# An antibody Fv against a Paraburkholderia EscE/YscE/SsaE co-chaperone

The starting design is an Fv that lays its heavy-chain loops across the helices of an EscE/YscE/SsaE family type III secretion needle protein co-chaperone from Paraburkholderia, with CDR-L3 near the target's C-terminal tail. Every structure and outcome here comes from a prediction model, and real binding could differ.

Target: MNSKLPHTSFQPPPEAMTELETELKGPHGEQRAQALLAQLKTLTERIDQELRRKSTPERFKELTTIKQALSASSTVIETFSRQPQ

Starting design: VH: QVQLVQSGAEVKKPGASVKVSCKASGYIFTNYNIHWVRQAPGQGLEWMGTIMPILGKPNYAQKFQGRVSMTRDTSTSTVYMELSSLRYEDTAVYYCAREPDFLERPGSSSFASALDYWGQGTLVTVSS VL: QSVLTQPASVSGSPGQSITISCTGTSSDVLGGNRLSWYQQHPGKAPKLMIYEVTKRASGVSSRFSGSKSGNTASLTISGLQAEDEADYYCFSGGFRSPVVFGGGTKLTVL

Computed backbone of the complex, before any changes:
Amino acid sequence: MNSKLPHTSFQPPPEAMTELETELKGPHGEQRAQALLAQLKTLTERIDQELRRKSTPERFKELTTIKQALSASSTVIETFSRQPQ
Amino acid sequence: QVQLVQSGAEVKKPGASVKVSCKASGYIFTNYNIHWVRQAPGQGLEWMGTIMPILGKPNYAQKFQGRVSMTRDTSTSTVYMELSSLRYEDTAVYYCAREPDFLERPGSSSFASALDYWGQGTLVTVSS
Amino acid sequence: QSVLTQPASVSGSPGQSITISCTGTSSDVLGGNRLSWYQQHPGKAPKLMIYEVTKRASGVSSRFSGSKSGNTASLTISGLQAEDEADYYCFSGGFRSPVVFGGGTKLTVL
């Protein structure tokens, strides 16, 4: 059990990130990124709706953790969509 | 409240290097890109590059490629900009600035970029 | 030499409206919806005023508005006030275009 790994330092697998970046910089990357970002926005709005309801502390933590992961994912997608300078 | 606090002013000789720090607080550090922007005395703003803190992946302006290094330390929520082979024309105020997360922008489009919070600036003087 | 061209200076009297332009060589260079405007008073860090071409940042007066037509983005300040005297920069946020600031415009309130 590798419980000592920093939980705040999420590091996705390098080869999966390379493939995603290549796709998003490619010929249809803008449309693909826009579609992914729209899906993330929809999920985030659904989570916000659930957070407005009463929930247990455990469910509240679960929902906010998922929301933070969606935020990180959107930053990666938007950044990977940018062309090299 | 989002805050970016930079290291203090530096005086360097030509040919030396400088490393400026920018400590972030009040938000989830890994979820927002940080940009570096400089301003020579009496001049305009010049974009130097950006770093994606979750991956530690920088993207540099072509002008600075080979002389600039942008890094981060997730354990201290700090980004660094190091500029090497300093010249007199590198005398400037150096700013870090945060790019907002797409999902937090009201009524956002898919690809909105801006620099919503700025550090206080770090004066770097290159002098003999 | 910035790929986003701004006039070096503009001026207006209190109460008037003024417009600051930011012109790219193409709409791609202008940055699509990724164009923003910054105000900078002497000795201070820049402040985000407008993002996504037309959207006002939190706490920014409704006297500030942004627009775009063709390859030119515009920042309009109505009801000009003394505190509006500052430098103003447009910024292209990238994607399929360069990440770059315009050259800056000094606004003088007469």
């Amino acid at each position: 059990m590798n419980s000592k790994l920093p939980h705040t330092s999420f590091q996705p697998p390098p080869e999966a990130m390379t493939e995603l970046e290549t796709e998003l910089k490619g010929p249809h990357g803008e449309q693909r990124a826009q579609a992914l970002l729209a899906q993330l926005k929809t999920l985030t709005e659904r989570i916000d709706q659930e957070l407005r309801r009463k929930s247990t502390p455990e469910r509240f933590k679960e929902l906010t953790t998922i929301k933070q992961a969606l935020s990180a994912s959107s930053t990666v997608i938007e950044t990977f969509s940018r062309q090299p300078q | 409240q989002v805050q970016l606090v930079q290291s203090g002013a530096e005086v360097k000789k030509p040919g030396a290097s400088v490393k400026v720090s920018c400590k972030a607080s009040g938000y989830i550090f890994t979820n927002y890109n940080i940009h570096w922007v400089r301003q020579a005395p009496g001049q305009g703003l010049e974009w130097m590059g950006t770093i994606m803190p979750i991956l530690g992946k920088p993207n540099y302006a072509q002008k600075f490629q080979g002389r600039v290094s942008m890094t981060r330390d997730t354990s201290t929520s700090t980004v660094y900009m190091e500029l090497s082979s300093l010249r007199y024309e590198d005398t400037a105020v150096y700013y870090c600035a945060r790019e907002p997360d797409f999902l937090e922008r009201p009524g956002s489009s898919s690809f909105a970029s801006a620099l919503d919070y700025w550090g206080q600036g770090t004066l770097v003087t290159v002098s003999s | 030499q910035s790929v986003l061209t701004q006039p070096a200076s503009v001026s207006g009297s209190p109460g008037q409206s003024i417009t600051i332009s930011c012109t790219g060589t193409s709409s791609d260079v202008l940055g699509g919806n990724r164009l923003s405007w910054y105000q900078q008073h002497p000795g201070k860090a820049p402040k985000l005023m407008i993002y996504e071409v037309t959207k006002r940042a939190s706490g920014v007066s409704s006297r500030f508005s942004g627009s775009k037509s063709g390859n030119t983005a515009s920042l309009t300040i109505s009801g000009l006030q003394a505190e509006d005297e500052a430098d103003y920069y447009c910024f292209s946020g990238g994607f399929r275009s360069p990440v770059v600031f315009g050259g800056g415009t000094k606004l003088t309130v007469l």

Numbering is sequential along each chain. Binder residues are marked VH or VL, and unmarked residues are the target's. Each design is compared with the baseline, the best so far.

## The heavy-chain loops on the helices

VH I28T is predicted to be harmless. The CDR-H1 isoleucine rests against Q68, and threonine hydrogen bonds to it instead. Either contact seems adequate, and the starting design stays the baseline.

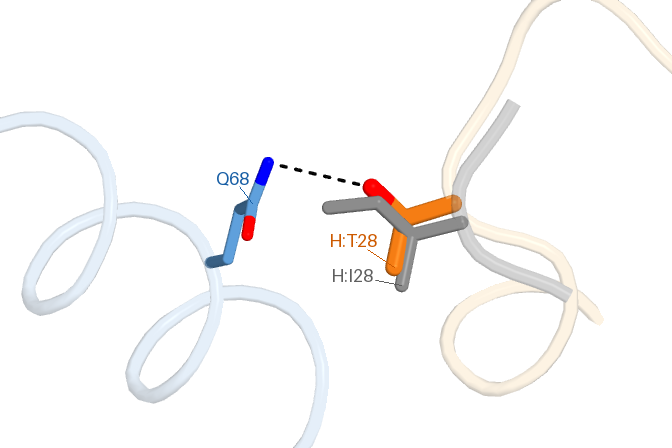
VH I28T beside Q68, with the old side chain gray, the new one orange and target residues blue. In every panel, a dashed line is a polar contact in that particular model; the discussion ignores those that don't recur across predictions.

VH L55R + VH L103D is predicted to be very harmful, and the model cannot place the Fv reliably. VH L55 normally covers F80, while VH L103 nestles among L40, K41, L70 and S74. Putting charges on these largely greasy surfaces is probably costly, though either replacement could be responsible.

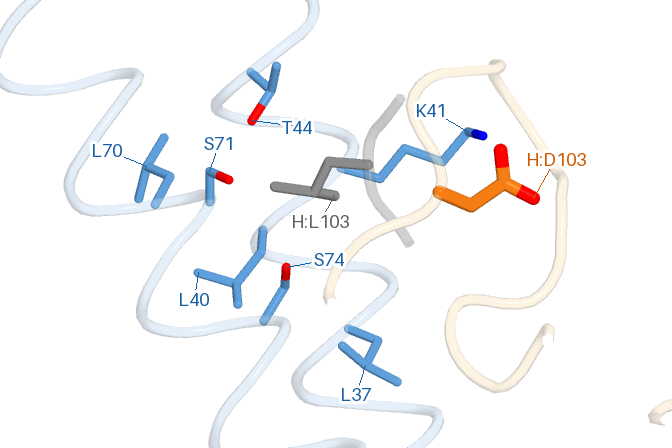
VH L103D overlaid on the earlier pose, with L40, K41, L70 and S74.

For VH F111H, the prediction is harmless. The CDR-H3 phenylalanine spreads over E30, A33, Q34, L37, E78 and S81, whereas histidine only grazes Q34 and E78. VH L55 picks up M17, but the contacts don't really explain why the loss costs so little.

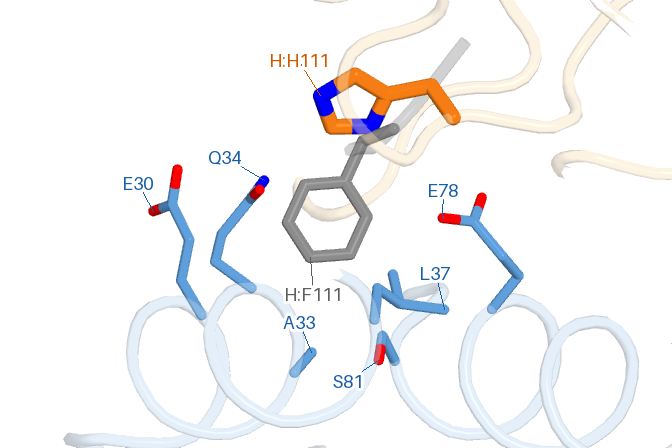
VH F111H with E30, A33, Q34, L37, E78 and S81.

VH N31D + VL P98K + VL V99I comes out as harmful in the prediction. Aspartate loses the asparagine's hydrogen bonds to S71 and the Q68 backbone, along with its A72 contact. VL K98 gains a bond to the Q85 backbone, and VL I99 holds Q85 as valine does. The CDR-H1 losses are a plausible cause, but are not tested alone.

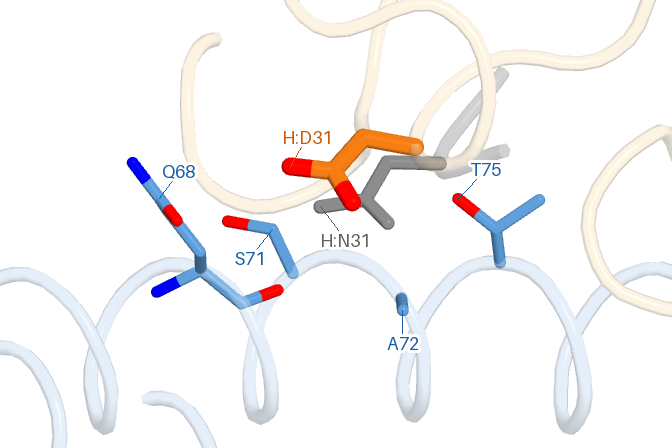
VH N31D with Q68, S71, A72 and T75.

## CDR-H3 and CDR-L3 around R82

VH R105K + VH S113V + VL G93P is predicted to be severely harmful, leaving no trustworthy pose. In the baseline, VH R105 forms a salt bridge with E78, VH S113 hydrogen bonds to R82, and VL G93 brushes R82. Valine lacks the hydroxyl and proline constrains the backbone, so there are several suspects.

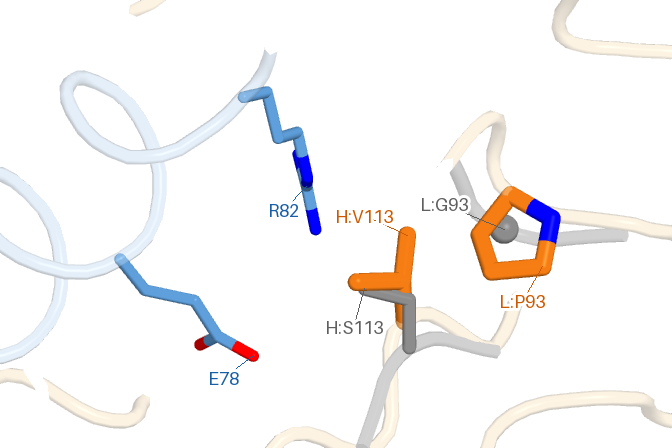
VH S113V and VL G93P overlaid on the earlier pose, with E78 and R82.

On its own, VL R96E is predicted to be very harmful. The arginine hydrogen bonds to the G26 backbone and lies against Q83, and with glutamate the placement becomes uncertain. An acid cannot donate that bond and may be repelled by nearby E30.

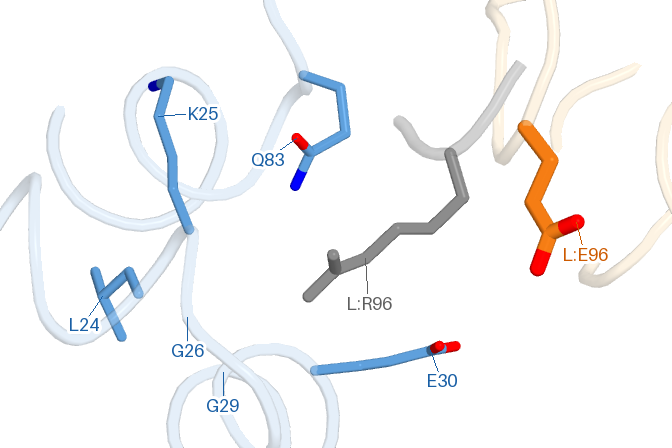
VL R96E overlaid on the earlier pose, with G26, E30 and Q83.

VL R96K is predicted to be harmless. Lysine trades the G26 and Q83 contacts for a salt bridge with E30. Taken with the glutamate result, this suggests that positive charge matters more here than the exact partner.

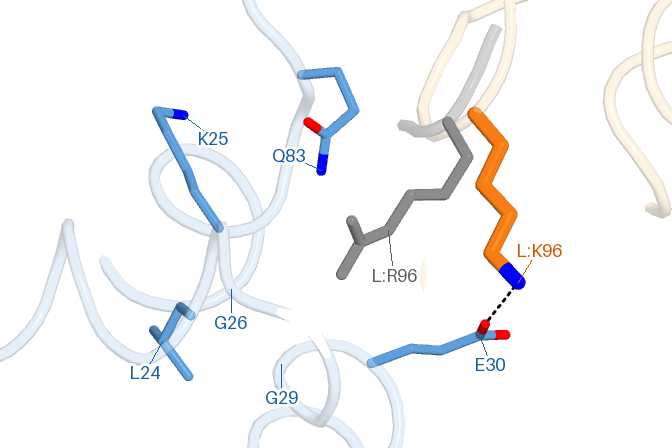
VL R96K with K25, G26, E30 and Q83.

The model predicts VL F95Y to be harmful and finds no dependable pose. The phenylalanine sits against E30 and S81 while its backbone pairs with that of Q83. Tyrosine adds only a hydroxyl, which may lack room or a partner there.

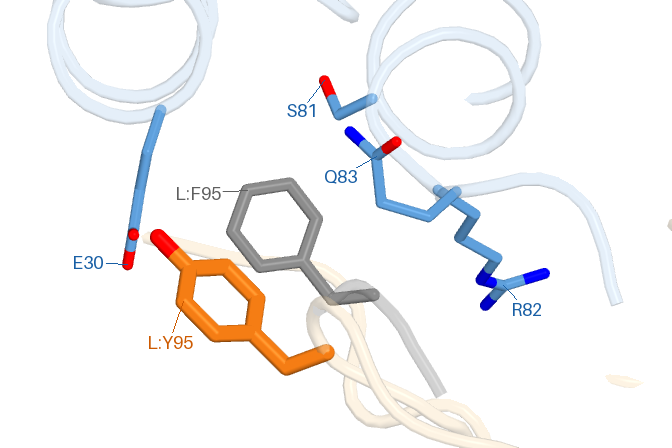
VL F95Y overlaid on the earlier pose, with E30, S81, R82 and Q83.

VH I28N + VH S113T is predicted to be harmless. Asparagine keeps only a faint contact with Q68, again suggesting an undemanding position. Threonine retains a hydroxyl and, with it, the serine's hydrogen bond to R82.

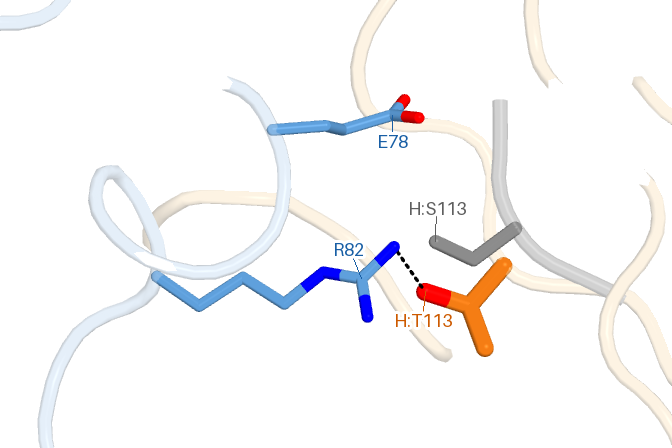
VH S113T with E78 and R82.

VH K57H + VH F111S + VL F95L is a harmful combination by prediction, with no reliable placement. It removes the lysine that pairs with E21 and leans on F80, plus both rings that flank E30 and S81. The individual costs cannot be separated.

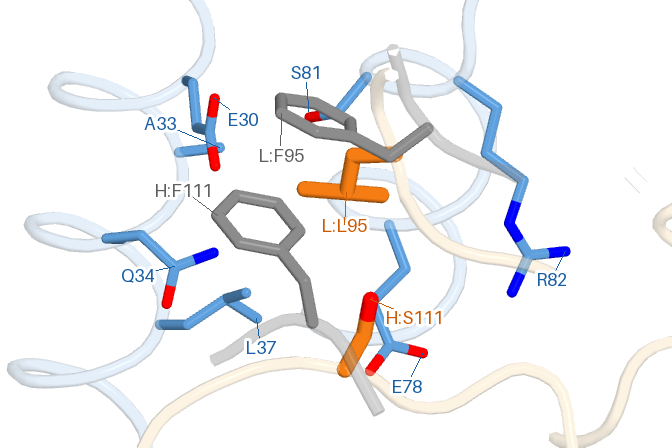
VL F95L and VH F111S with E30, L37, E78, S81 and R82.

VH L103Y + VL F95Q + VL R96N is predicted to be strongly harmful, and the pose is again unresolved. Tyrosine may be too bulky for the leucine's niche by L40 and L70. Meanwhile, CDR-L3 loses both its ring against E30 and its positive charge near G26.

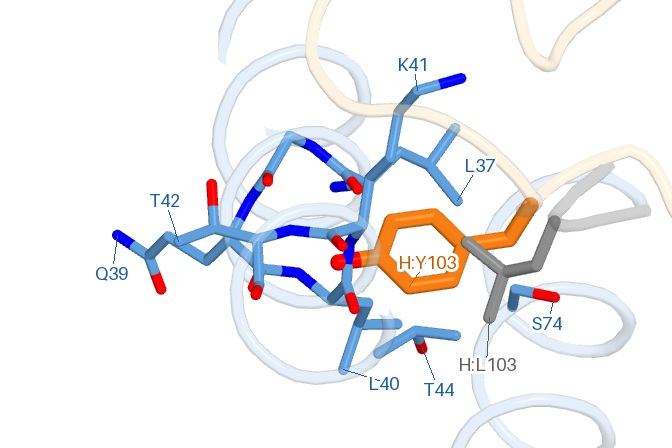
VH L103Y overlaid on the earlier pose, with L37, L40, K41, T44 and S74.

## The helix face from S71 to F80

VH D101N is predicted to be helpful and becomes the baseline. The CDR-H3 aspartate hydrogen bonds to S71, S74 and T75. Asparagine keeps those bonds and adds one to the S71 backbone. The likely advantage is that an amide can donate as well as accept, without burying a charge among neutral hydroxyls.

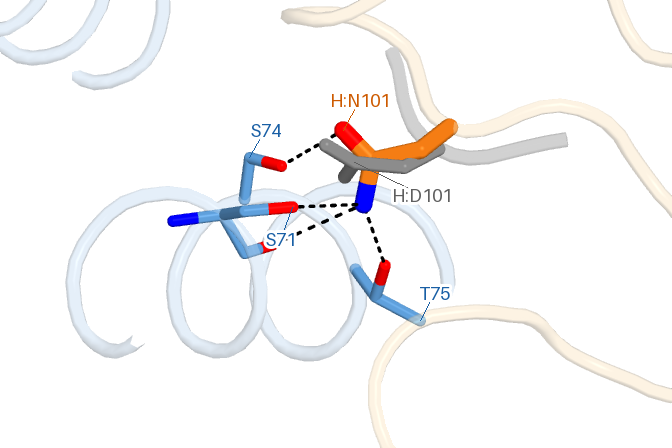
VH D101N with S71, S74 and T75.

VH E99Q + VL F95D is predicted to be very harmful, with no credible pose. VH E99 sits close to the like-charged E78 but forms a salt bridge with R82, so neutralizing it removes an attraction along with a repulsion. Aspartate also replaces the VL F95 ring, which in this baseline lies against R82. Either change could account for the drop.

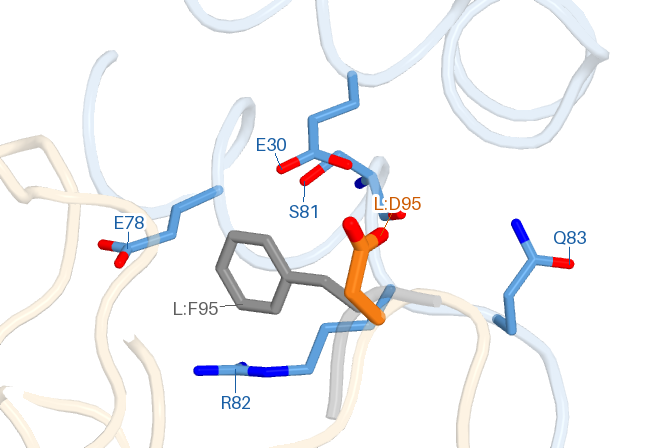
VL F95D overlaid on the earlier pose, with E30, E78, R82 and Q83.

The prediction for VH M52W + VH I54Y + VH S108D is harmful. Methionine covers V76, T79 and F80, while tryptophan shifts toward T75 and leaves F80, as does VH L55. Tyrosine only skims Q11, and VH D108 loses the serine's backbone bond to K41, although VH R105 and VH G107 gain such bonds. Uncovering F80 may be part of the cost.

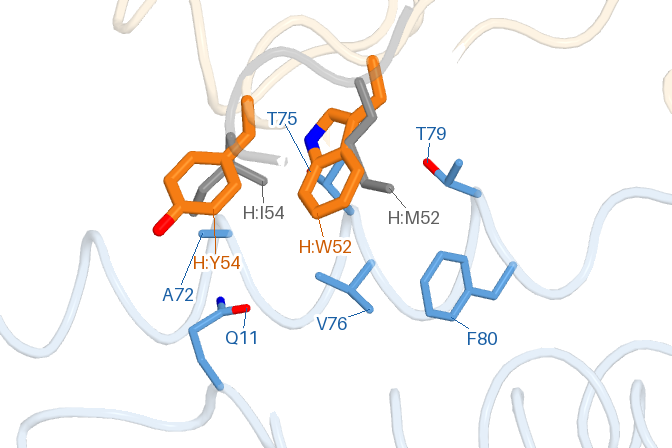
VH M52W and VH I54Y with Q11, T75, V76, T79 and F80.

VH N31S + VH F111Y is predicted to be harmless. Serine keeps a hydrogen bond to S71 but lets go of Q68, A72 and T75, and tyrosine makes only light contact with A33, Q34 and E78. VH N101 also loses its T75 bond, while VH I54 settles onto A72. Both replaced positions appear more forgiving than their contacts imply.

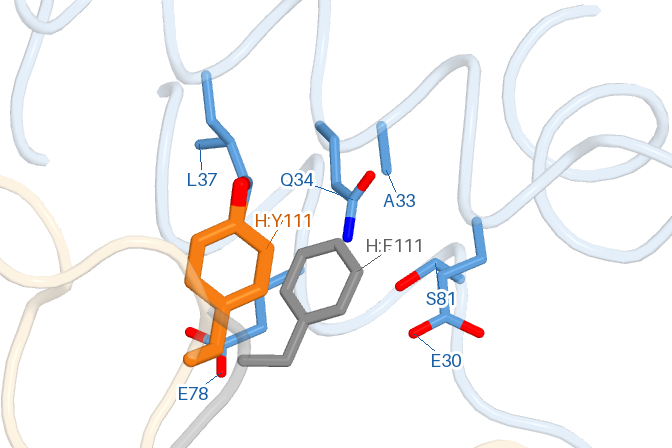
VH F111Y with E30, A33, Q34, L37 and E78.

## The E21 side and the C-terminal end

VH K57R + VL G93L is predicted to be helpful, and both replacements join the baseline. Arginine preserves the E21 salt bridge but gives up F80. Leucine exchanges the glycine's backbone bond to R82 for packing against that residue. A nonpolar side chain can suit arginine's long aliphatic stem, though neither replacement is isolated.

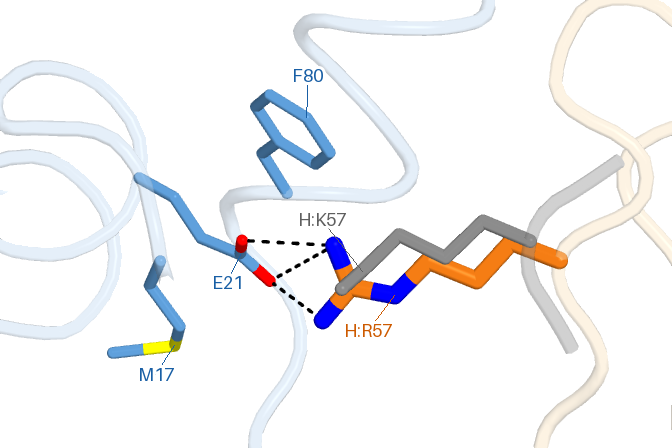
VH K57R with M17, E21 and F80.

VH N31T + VH R57K + VL V99A is predicted to be helpful and is carried forward. Threonine matches the asparagine's current contacts with S71, A72 and the T75 backbone-bonding site. The restored lysine keeps E21 and regains F80, while alanine releases Q85. Elsewhere, VH I54 gains A72, VH L55 gains V76 and VL R34 gains R82, as VH W47 leaves Q85 and VL F95 leaves S81 and Q83. The benefit may come from trading tail contacts for helix packing.

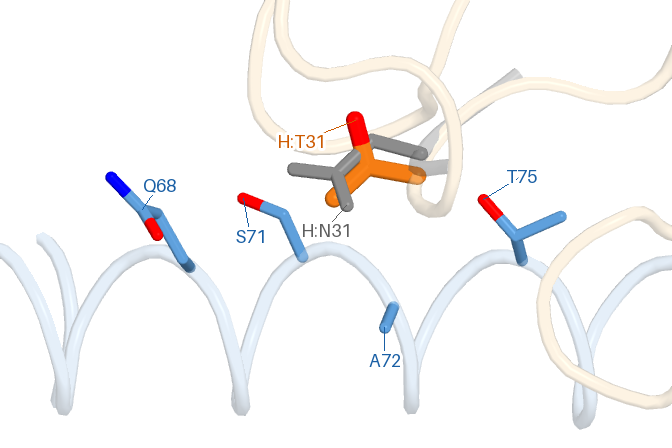
VH N31T with Q68, S71, A72 and T75.

VH P100M + VL T54S is predicted to be harmless, and the baseline is unchanged. Neither position holds a lasting contact with the target before or after, which probably explains the indifference.

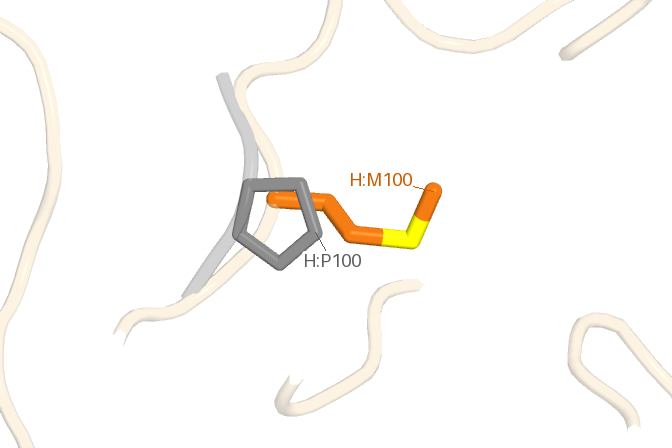
VH P100M, with no target residue near enough to draw.

## What the target wants

The best design carries VH N31T + VH D101N + VL G93L + VL V99A. It is predicted to be far better than the start, with moderate confidence in its interface.

Final design: VH: QVQLVQSGAEVKKPGASVKVSCKASGYIFTTYNIHWVRQAPGQGLEWMGTIMPILGKPNYAQKFQGRVSMTRDTSTSTVYMELSSLRYEDTAVYYCAREPNFLERPGSSSFASALDYWGQGTLVTVSS VL: QSVLTQPASVSGSPGQSITISCTGTSSDVLGGNRLSWYQQHPGKAPKLMIYEVTKRASGVSSRFSGSKSGNTASLTISGLQAEDEADYYCFSLGFRSPAVFGGGTKLTVL

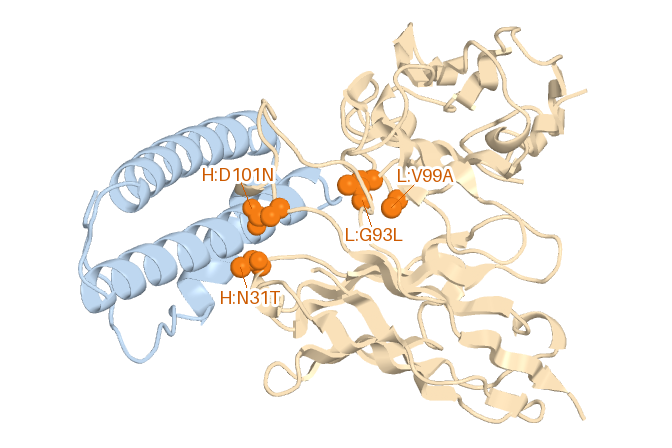
The final complex, with the target pale blue, the binder pale orange and side chains that differ from the start as orange spheres.

The predictions favor a neutral amide at VH 101, facing S71, S74 and T75, which is the only gain traced to a single replacement. They also favor a positive charge at VL 96, near G26 and E30, and phenylalanine over tyrosine at VL 95.

Support for the rest comes from combined replacements and modelled contacts. Medium-sized nonpolar side chains suit VH 52 and VH 55 over V76 and F80, and VH 103 beside L40 and L70. E21 pairs with lysine or arginine at VH 57, and R82 is met by glutamate at VH 99 and leucine at VL 93. VH 28 is permissive, VH 31 accepts small neutral polar residues, VH 111 tolerates other rings, and the hold on Q85 appears dispensable.

The predictions argue against an acid at VL 96 and, less directly, against charges or bulkier rings on the nonpolar patches, or giving up the VL F95 ring.